# Shaping a minibinder for an SMI1/KNR4 family protein

The target is an SMI1/KNR4 family protein from Eubacteriales, or possibly one domain of it.

Target sequence: MHIEKSGKVKLPHQYRNWEVEICGDSDDTGGFYLIIFHDKEQLLYWDTTEAGILQQIINDDFEIEWFA

Its binding site lies mostly on β-strands, including the stretch from Glu41 to Asp47 and the side chains of Tyr33, Ile35 and Phe37. Loops add Met1, Thr29 and Lys40, while Gln56 and Asp60 are helical.

The 94-residue starting binder: QLFYFVIPKDPPPGAVWRVHVDGDRRTITFTKPAPGDPDRLEWVTLPVRADDADVEADIEAIAAALRAKGLDPRDFYVAVRDPDGRLTVYPAAR

Predicted complex (target, then binder):
């Protein structure tokens, strides 16, 4: 699994400052995983494209501060 | 620390997966199409005990939790995320 980019959650407030990673998974599914995580909890989103995954989290009202 | 996700074999658009860990207690949450309305999603929550020492035993506990909710483990995968961030996918049933 290869990390494409990372960031942290700005909104919604209940997930503020949780870590975010987008990873390509060409070895297993050929798709992308987005994981939002903190300590003992992880959320997972999957789609065949990165654009699709980003749309899913926008639809769930996430706003992400992406790093480099 | 391992994180177990339960993934339907044909995931609907907008599906969400969540795992919360409290020691050996896991709350595994996922969405599936609602009965009678495939355009709506409903949440399923599985309380499971997992100690991360034996992934096969943990997956069998998840399969049992699925059956307790009236679901067929043959319709699901279990995805396991390890501390390095690697995700490995297993069938939930034999």

The structures and binding outcomes here are all predictions, with no experimental measurements behind them. Each candidate is made from, and compared with, the best design so far, called the baseline.

## The paired strand and its flanks

The binder's second strand pairs with the target through backbone hydrogen bonds. There, Trp17 lies against target Leu44 and Tyr45, and Val21 against target Lys40. Would you estimate that W17L with V21Q strengthens, weakens or preserves binding?

Preserves it, by this prediction, and the baseline stays. The new residues give up packing against target Tyr45 and Lys40 but keep their backbone bonds. A new salt bridge from binder Asp22 to target Lys40 may compensate.

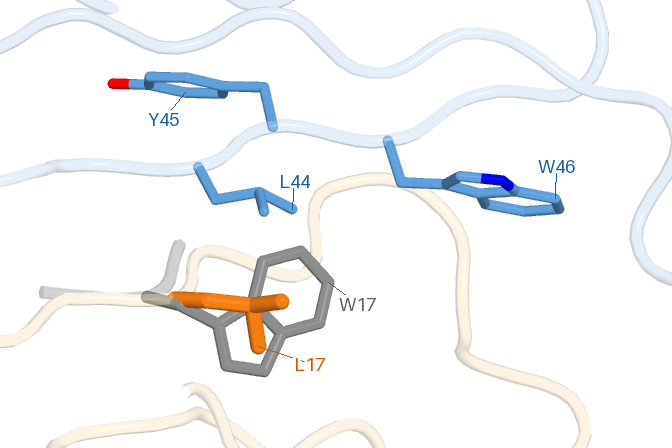
W17L beside target Leu44, Tyr45 and Trp46, with the old side chain gray, the new one orange and target residues blue. Each close-up shows one of several predicted models, with close polar atoms joined by dashes; the description keeps to bonds found in a majority of the models.

Binder Val16 touches target Tyr45, while Leu87, on the binder's sixth strand, meets target Met1, Tyr33 and Leu44. Does the candidate with V16A and L87P bind more tightly than the baseline?

No, less tightly, as predicted. No reliable bound arrangement emerges. Proline lacks a backbone NH and often disrupts strands, making it a plausible cause, though V16A may contribute.

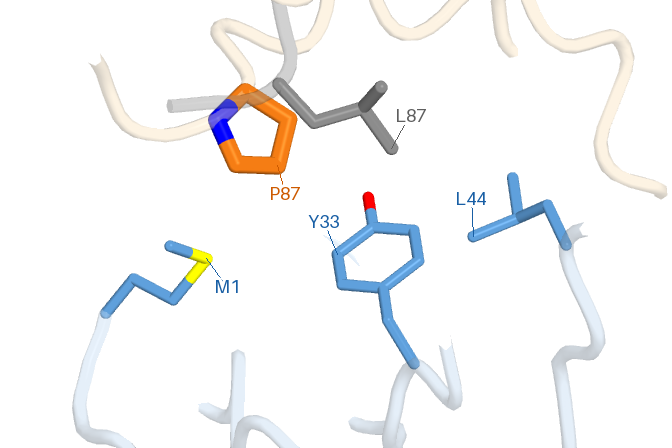
L87P with target Met1, Tyr33 and Leu44.

Phe3, on the binder's first strand, rests on target Lys40, Glu41 and Gln42. Binder Arg18 meets target Leu43, and binder Arg86 grazes target Met1. Can F3P, R18T and R86Y together be regarded as beneficial?

No, they are predicted to be detrimental. The binder cannot be placed with confidence. Trading an aromatic ring for a proline in a strand could explain this, but none of the substitutions is isolated.

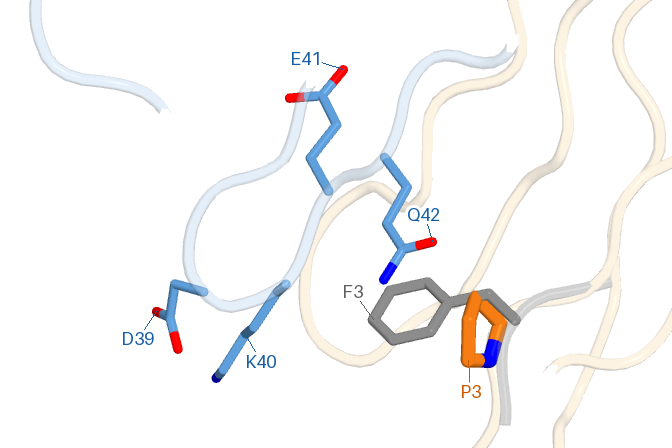
F3P laid onto the earlier design's pose, near target Asp39, Lys40, Glu41 and Gln42.

Binder Val16, on the paired strand, contacts only target Tyr45. What is your estimate for V16R: stronger, weaker or unchanged binding?

Much stronger, by this estimate, and it becomes the baseline. Arg16 still lies against target Tyr45 and adds a hydrogen bond to target Gln56 and a salt bridge to target Asp60. Arginine seems to suit this spot because its hydrocarbon stem covers the ring while its positive tip reaches polar partners beyond valine's range.

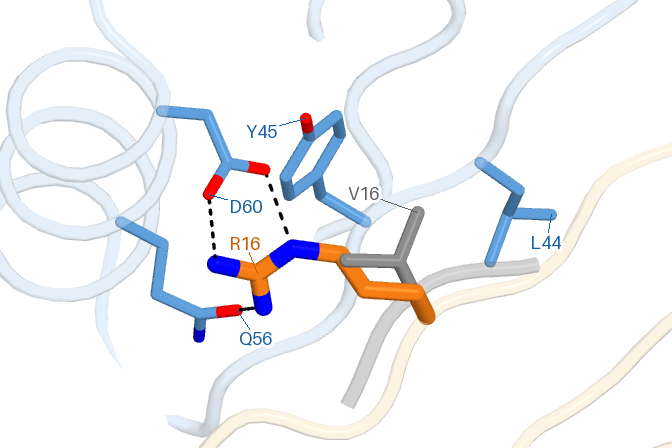
V16R with target Leu44, Tyr45, Gln56 and Asp60.

Binder Phe3 covers target Lys40 through Gln42, whereas binder Arg86 has no lasting contact. Does the candidate with F3I and R86P bind more tightly?

No, less tightly, in the prediction. Ile3 retains only target Gln42, although binder His20 gains a hydrogen bond to target Glu41. The smaller side chain, a proline in the sixth strand, or both may be responsible.

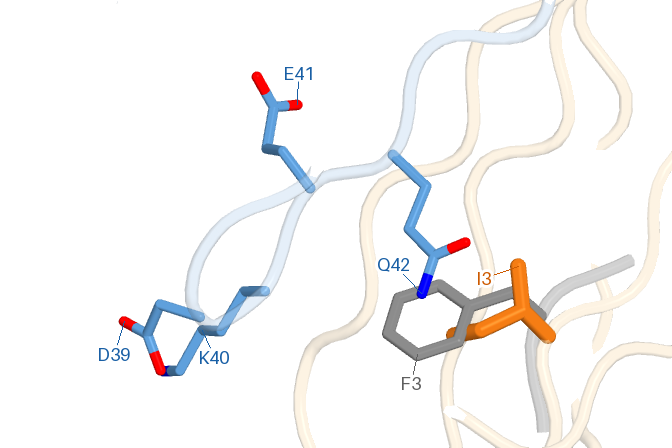
F3I beside target Asp39, Lys40, Glu41 and Gln42.

## Around target Tyr33 and Gln42

Ala79, on the binder's fifth strand, makes no consistent contact. Can A79I be regarded as beneficial for engaging the target?

No, its computed effect is detrimental. Ile79 reaches target Tyr33, but binder Arg16 loses its packing against target Tyr45 and its hydrogen bond to target Gln56. The added bulk may unsettle the fit elsewhere.

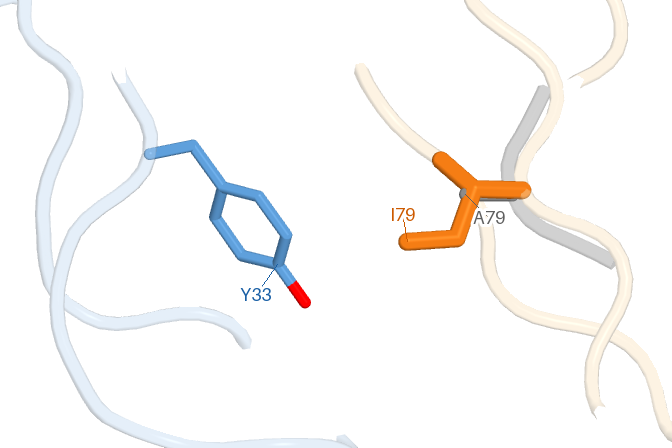
A79I with target Tyr33.

Binder Val19 holds target Gln42 through the backbone alone, and binder Arg86 remains without a steady partner. Do you expect V19N with R86Y to strengthen, weaken or preserve binding?

Strengthen it, by this estimate, and both enter the baseline. Asn19 packs against target Gln42 and adds a hydrogen bond, a natural pairing of amides. Tyr86 meets target His2. Binder Phe3 moves onto target Ile35 and Phe37, and binder Phe5 also reaches that isoleucine. This candidate alone cannot divide the credit.

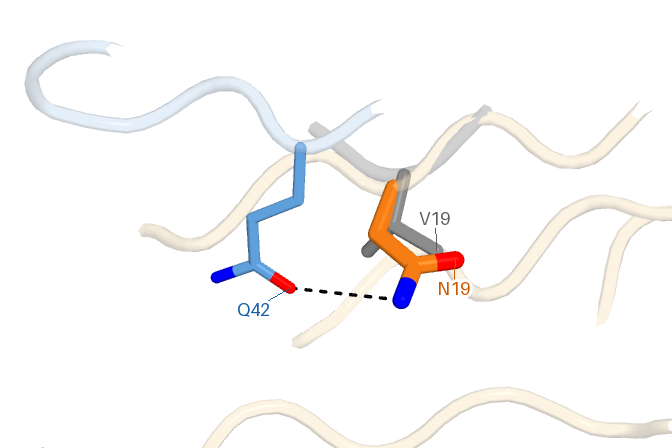
V19N with target Gln42.

In this baseline, binder Ala79 still has no regular partner. Does the A79I candidate bind more tightly here?

No, it is predicted to bind far less tightly. Ile79 again meets target Tyr33, but binder Phe3 leaves target Ile35 and Phe37. The local gain seems to cost more valuable packing.

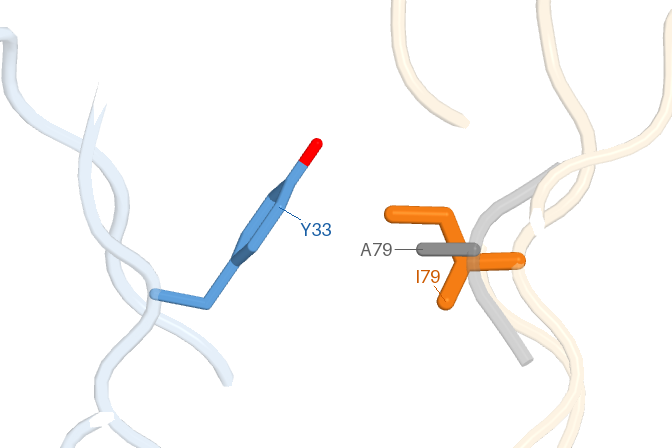
A79I beside target Tyr33.

Binder Phe3 sits against target Ile35, Phe37 and Gln42, binder Arg18 against target Leu43, and binder Tyr86 against target His2. Is the combination of F3W, R18H and Y86E beneficial?

No, it is predicted to be strongly detrimental. Trp3 lies along target Lys40 through Gln42, away from the hydrophobic pair, and Glu86 only brushes target Met1. His18 gains a hydrogen bond to target Glu41, but binder Asn19 loses its side-chain hold on target Gln42. Tryptophan may be too large, though the other substitutions could share the blame.

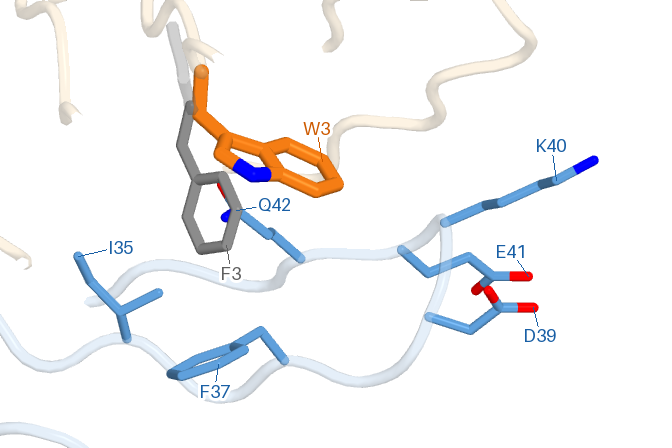
F3W among target Ile35, Phe37 and Asp39 through Gln42.

Binder Asn19 engages target Gln42 with both backbone and side chain. What is your best estimate of how N19V alone affects binding?

It weakens it greatly, by this prediction. Val19 keeps only the backbone bond, and binder Phe3 and Phe5 lose their contacts on the target's Ile35–Phe37 patch. Asparagine therefore matters in this baseline, perhaps by positioning the binder so those rings can settle there.

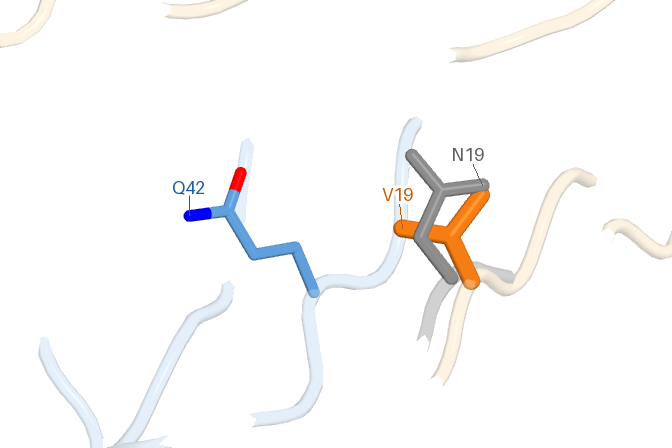
N19V with target Gln42.

Binder Trp17 spans target Leu44, Tyr45 and Trp46, while binder Asn19 holds target Gln42. Does pairing W17A with N19V give tighter binding than the baseline?

No, predicted binding is weaker. Ala17 keeps only target Leu44, and the losses seen with N19V recur. The penalty is milder than for N19V alone, suggesting that the tryptophan is no asset alongside binder Val19.

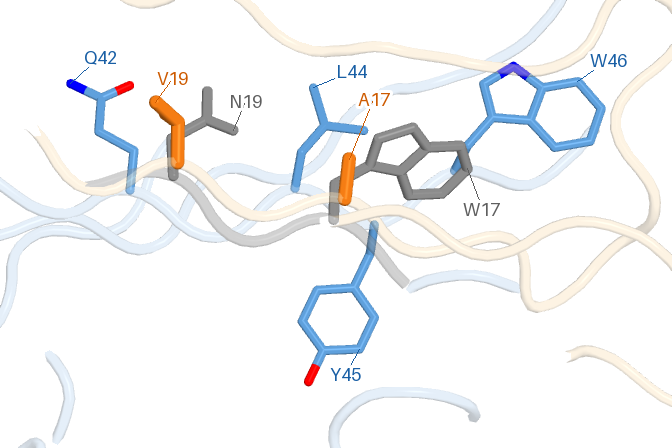
W17A and N19V with target Gln42, Leu44, Tyr45 and Trp46.

Binder Ala15 skims target Gln56, and Tyr77, on the binder's fifth strand, leans on target Thr29. Can A15R with Y77V be considered beneficial?

No, the modelled effect is strongly detrimental. The binder shifts: Arg15 makes a hydrogen bond involving backbone with target Gln56, Val77 scarcely reaches target Thr29, and binder Phe3 leaves target Ile35 and Phe37. Either substitution might drive this apparently costly move.

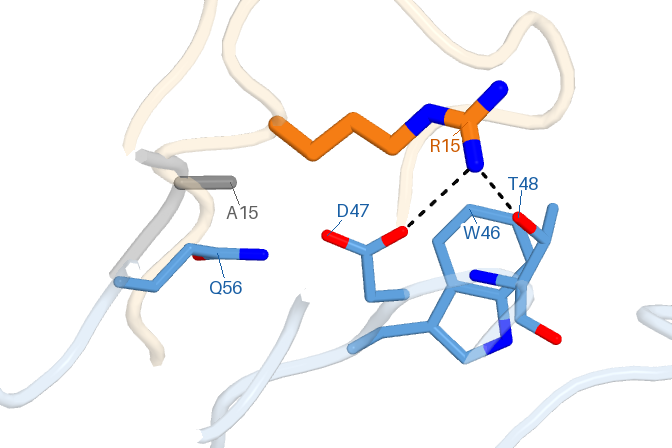
A15R, with the old binder laid onto the new pose, near target Trp46, Asp47, Thr48 and Gln56.

Binder Trp17 covers target Leu44 through Trp46, binder Asn19 bonds to target Gln42, and binder Ala79 lacks a stable contact. Would W17A, N19V and A79I together strengthen, weaken or preserve binding?

Strengthen it, by this estimate, and all three are carried forward. Ala17 and Val19 keep the backbone pairing, and Ile79 meets target Tyr33. Binder Phe3 trades target Ile35 and Phe37 for Lys40, binder Gln1 bonds to that lysine, and binder Pro11 reaches target Thr29.

Only A79I separates this candidate from the unfavorable W17A and N19V pair, so isoleucine helps here despite hurting twice before. Both earlier attempts retained binder Trp17, whose removal may let the binder accommodate extra bulk at position 79.

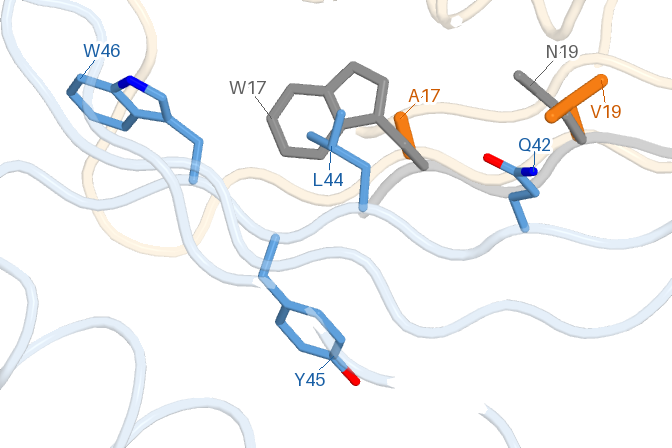
W17A and N19V beside target Gln42, Leu44, Tyr45 and Trp46.

## The sixth strand and target Met1

Binder Phe5 contacts target Gln42 and Leu44, and binder Gly85 grazes target Glu21. Binder Leu87 pairs its backbone with target Met1 and nestles among target Met1, Cys23, Tyr33 and Ile35. Does the candidate with F5L, G85I and L87A bind more tightly?

No, far less tightly, as computed. Leu5 keeps only target Leu44, Ala87 only packing against target Met1, and Ile85 finds no steady partner. Lost hydrophobic contact is the likely cause, though individual shares are unknown.

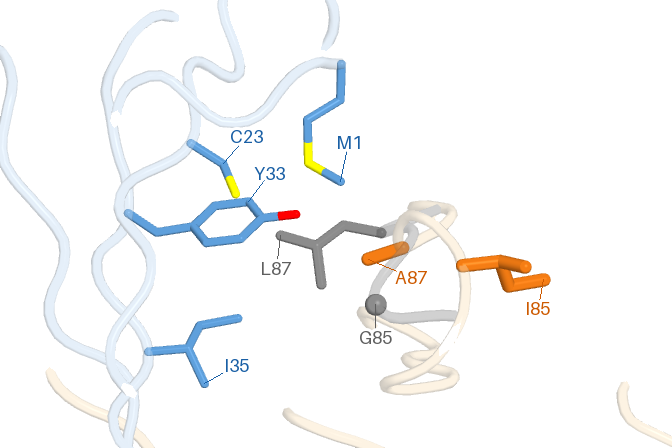
L87A and G85I with target Met1, Cys23, Tyr33 and Ile35.

## The loop and strand near target Trp46

Binder Gly14 shares a backbone hydrogen bond with target Trp46, while binder His20 brushes target Lys40 and Glu41. Can G14N with H20T be regarded as beneficial?

No, the pair is predicted to be detrimental. Thr20 stays peripheral, but binder Asn14 and Ala15 both lack the former backbone bonds to target Trp46. Glycine may permit a backbone shape that this pairing needs, although G14N is not tested alone.

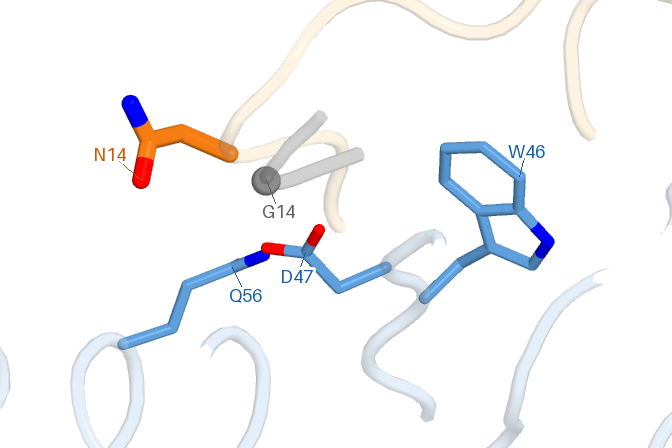
G14N with target Trp46, Asp47 and Gln56.

Pro13, in a binder loop, lightly touches target Trp46 and Asp47, and binder Val19 pairs with target Gln42. Would you expect P13N with V19Y to strengthen, weaken or preserve binding?

Preserve it, by this estimate, so the baseline stands. Asn13 meets target Asp47 and hydrogen-bonds to target Thr48, while Tyr19 keeps the backbone pairing. The contacts do not explain why these additions bring no gain.

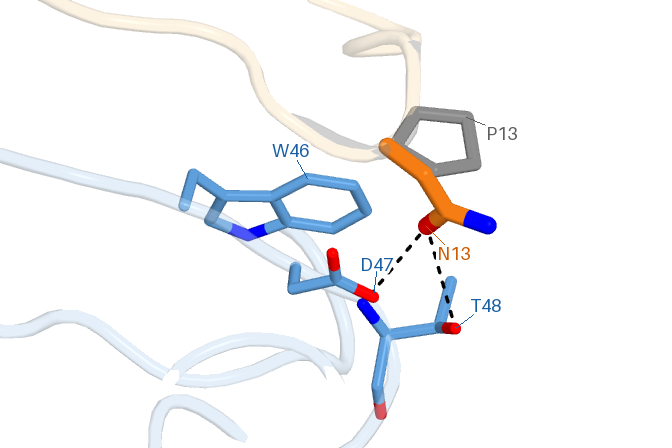
P13N with target Trp46, Asp47 and Thr48.

Binder Arg18 rests against target Leu43. Does the R18Q candidate bind more tightly?

No, about as tightly, in the prediction, and it is not kept. Gln18 makes the same contact, suggesting that the stem matters more than the charge. Binder Arg16 loses its bond to target Gln56 without evident cost.

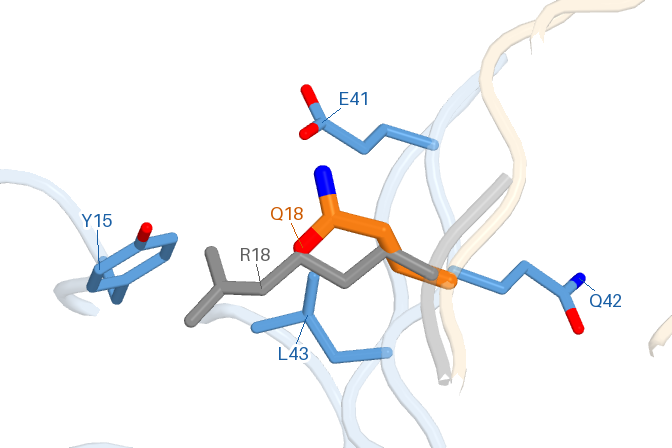
R18Q with target Tyr15, Glu41, Gln42 and Leu43.

Pro11, in the binder's loop, fits against target Thr29 and Trp46. Is P11Y beneficial for engaging the target?

No, it is predicted to be strongly detrimental. Tyr11 hardly reaches target Trp46, and binder Gln1, Gly14 and Arg16 lose hydrogen bonds to target Lys40, Trp46 and Gln56, respectively. Proline's compact, rigid ring probably both fits the surface and steers the loop into the paired strand.

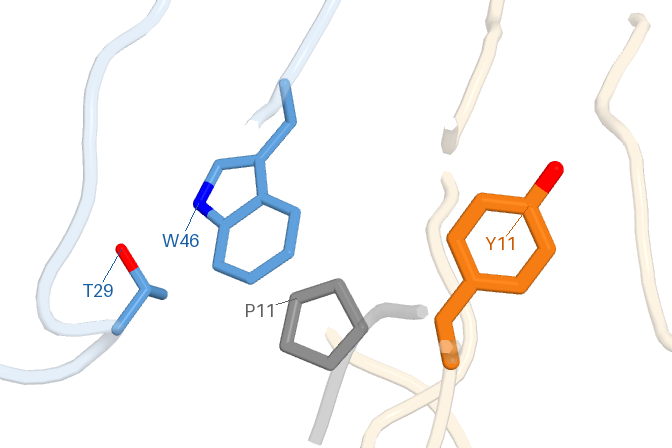
P11Y with target Thr29 and Trp46.

## The whole interface

The best design carries V16R, W17A, A79I and R86Y, and is predicted to bind far better than the start.

Its sequence: QLFYFVIPKDPPPGARARVHVDGDRRTITFTKPAPGDPDRLEWVTLPVRADDADVEADIEAIAAALRAKGLDPRDFYVIVRDPDGYLTVYPAAR

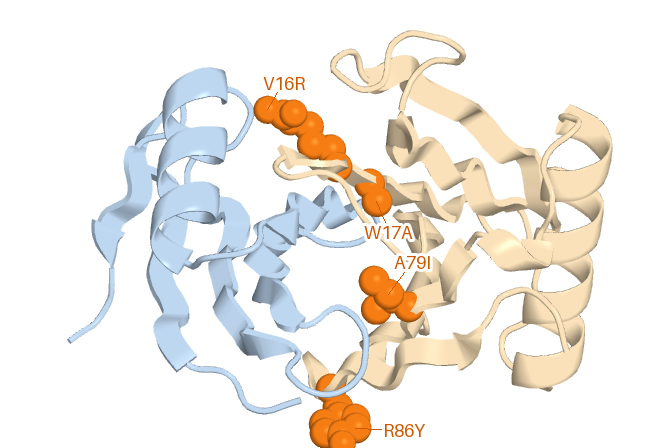
The final complex, with the target pale blue, the binder pale orange and side chains that differ from the start as orange spheres.

The predictions favor a binder strand, positions 14 to 21, that pairs its backbone with target Lys40, Gln42, Leu44 and Trp46. The clearest single gain comes from arginine at binder position 16, reaching across target Tyr45 to Gln56 and Asp60. Proline is favored at binder position 11. Combined substitutions also support keeping binder Gly14, aromatic Phe3 and Phe5, Tyr77 and hydrophobic Leu87, while position 18 accepts arginine or glutamine.

Binder positions 17, 19 and 79 are best chosen together. With Trp17, the predictions favor Asn19 and a small Ala79, but they prefer the combination of Ala17, Val19 and Ile79, with the isoleucine against target Tyr33. They disfavor candidates that put proline into strands, trim the hydrophobic side chains at binder positions 3, 5 and 87, or combine Trp17 with Ile79.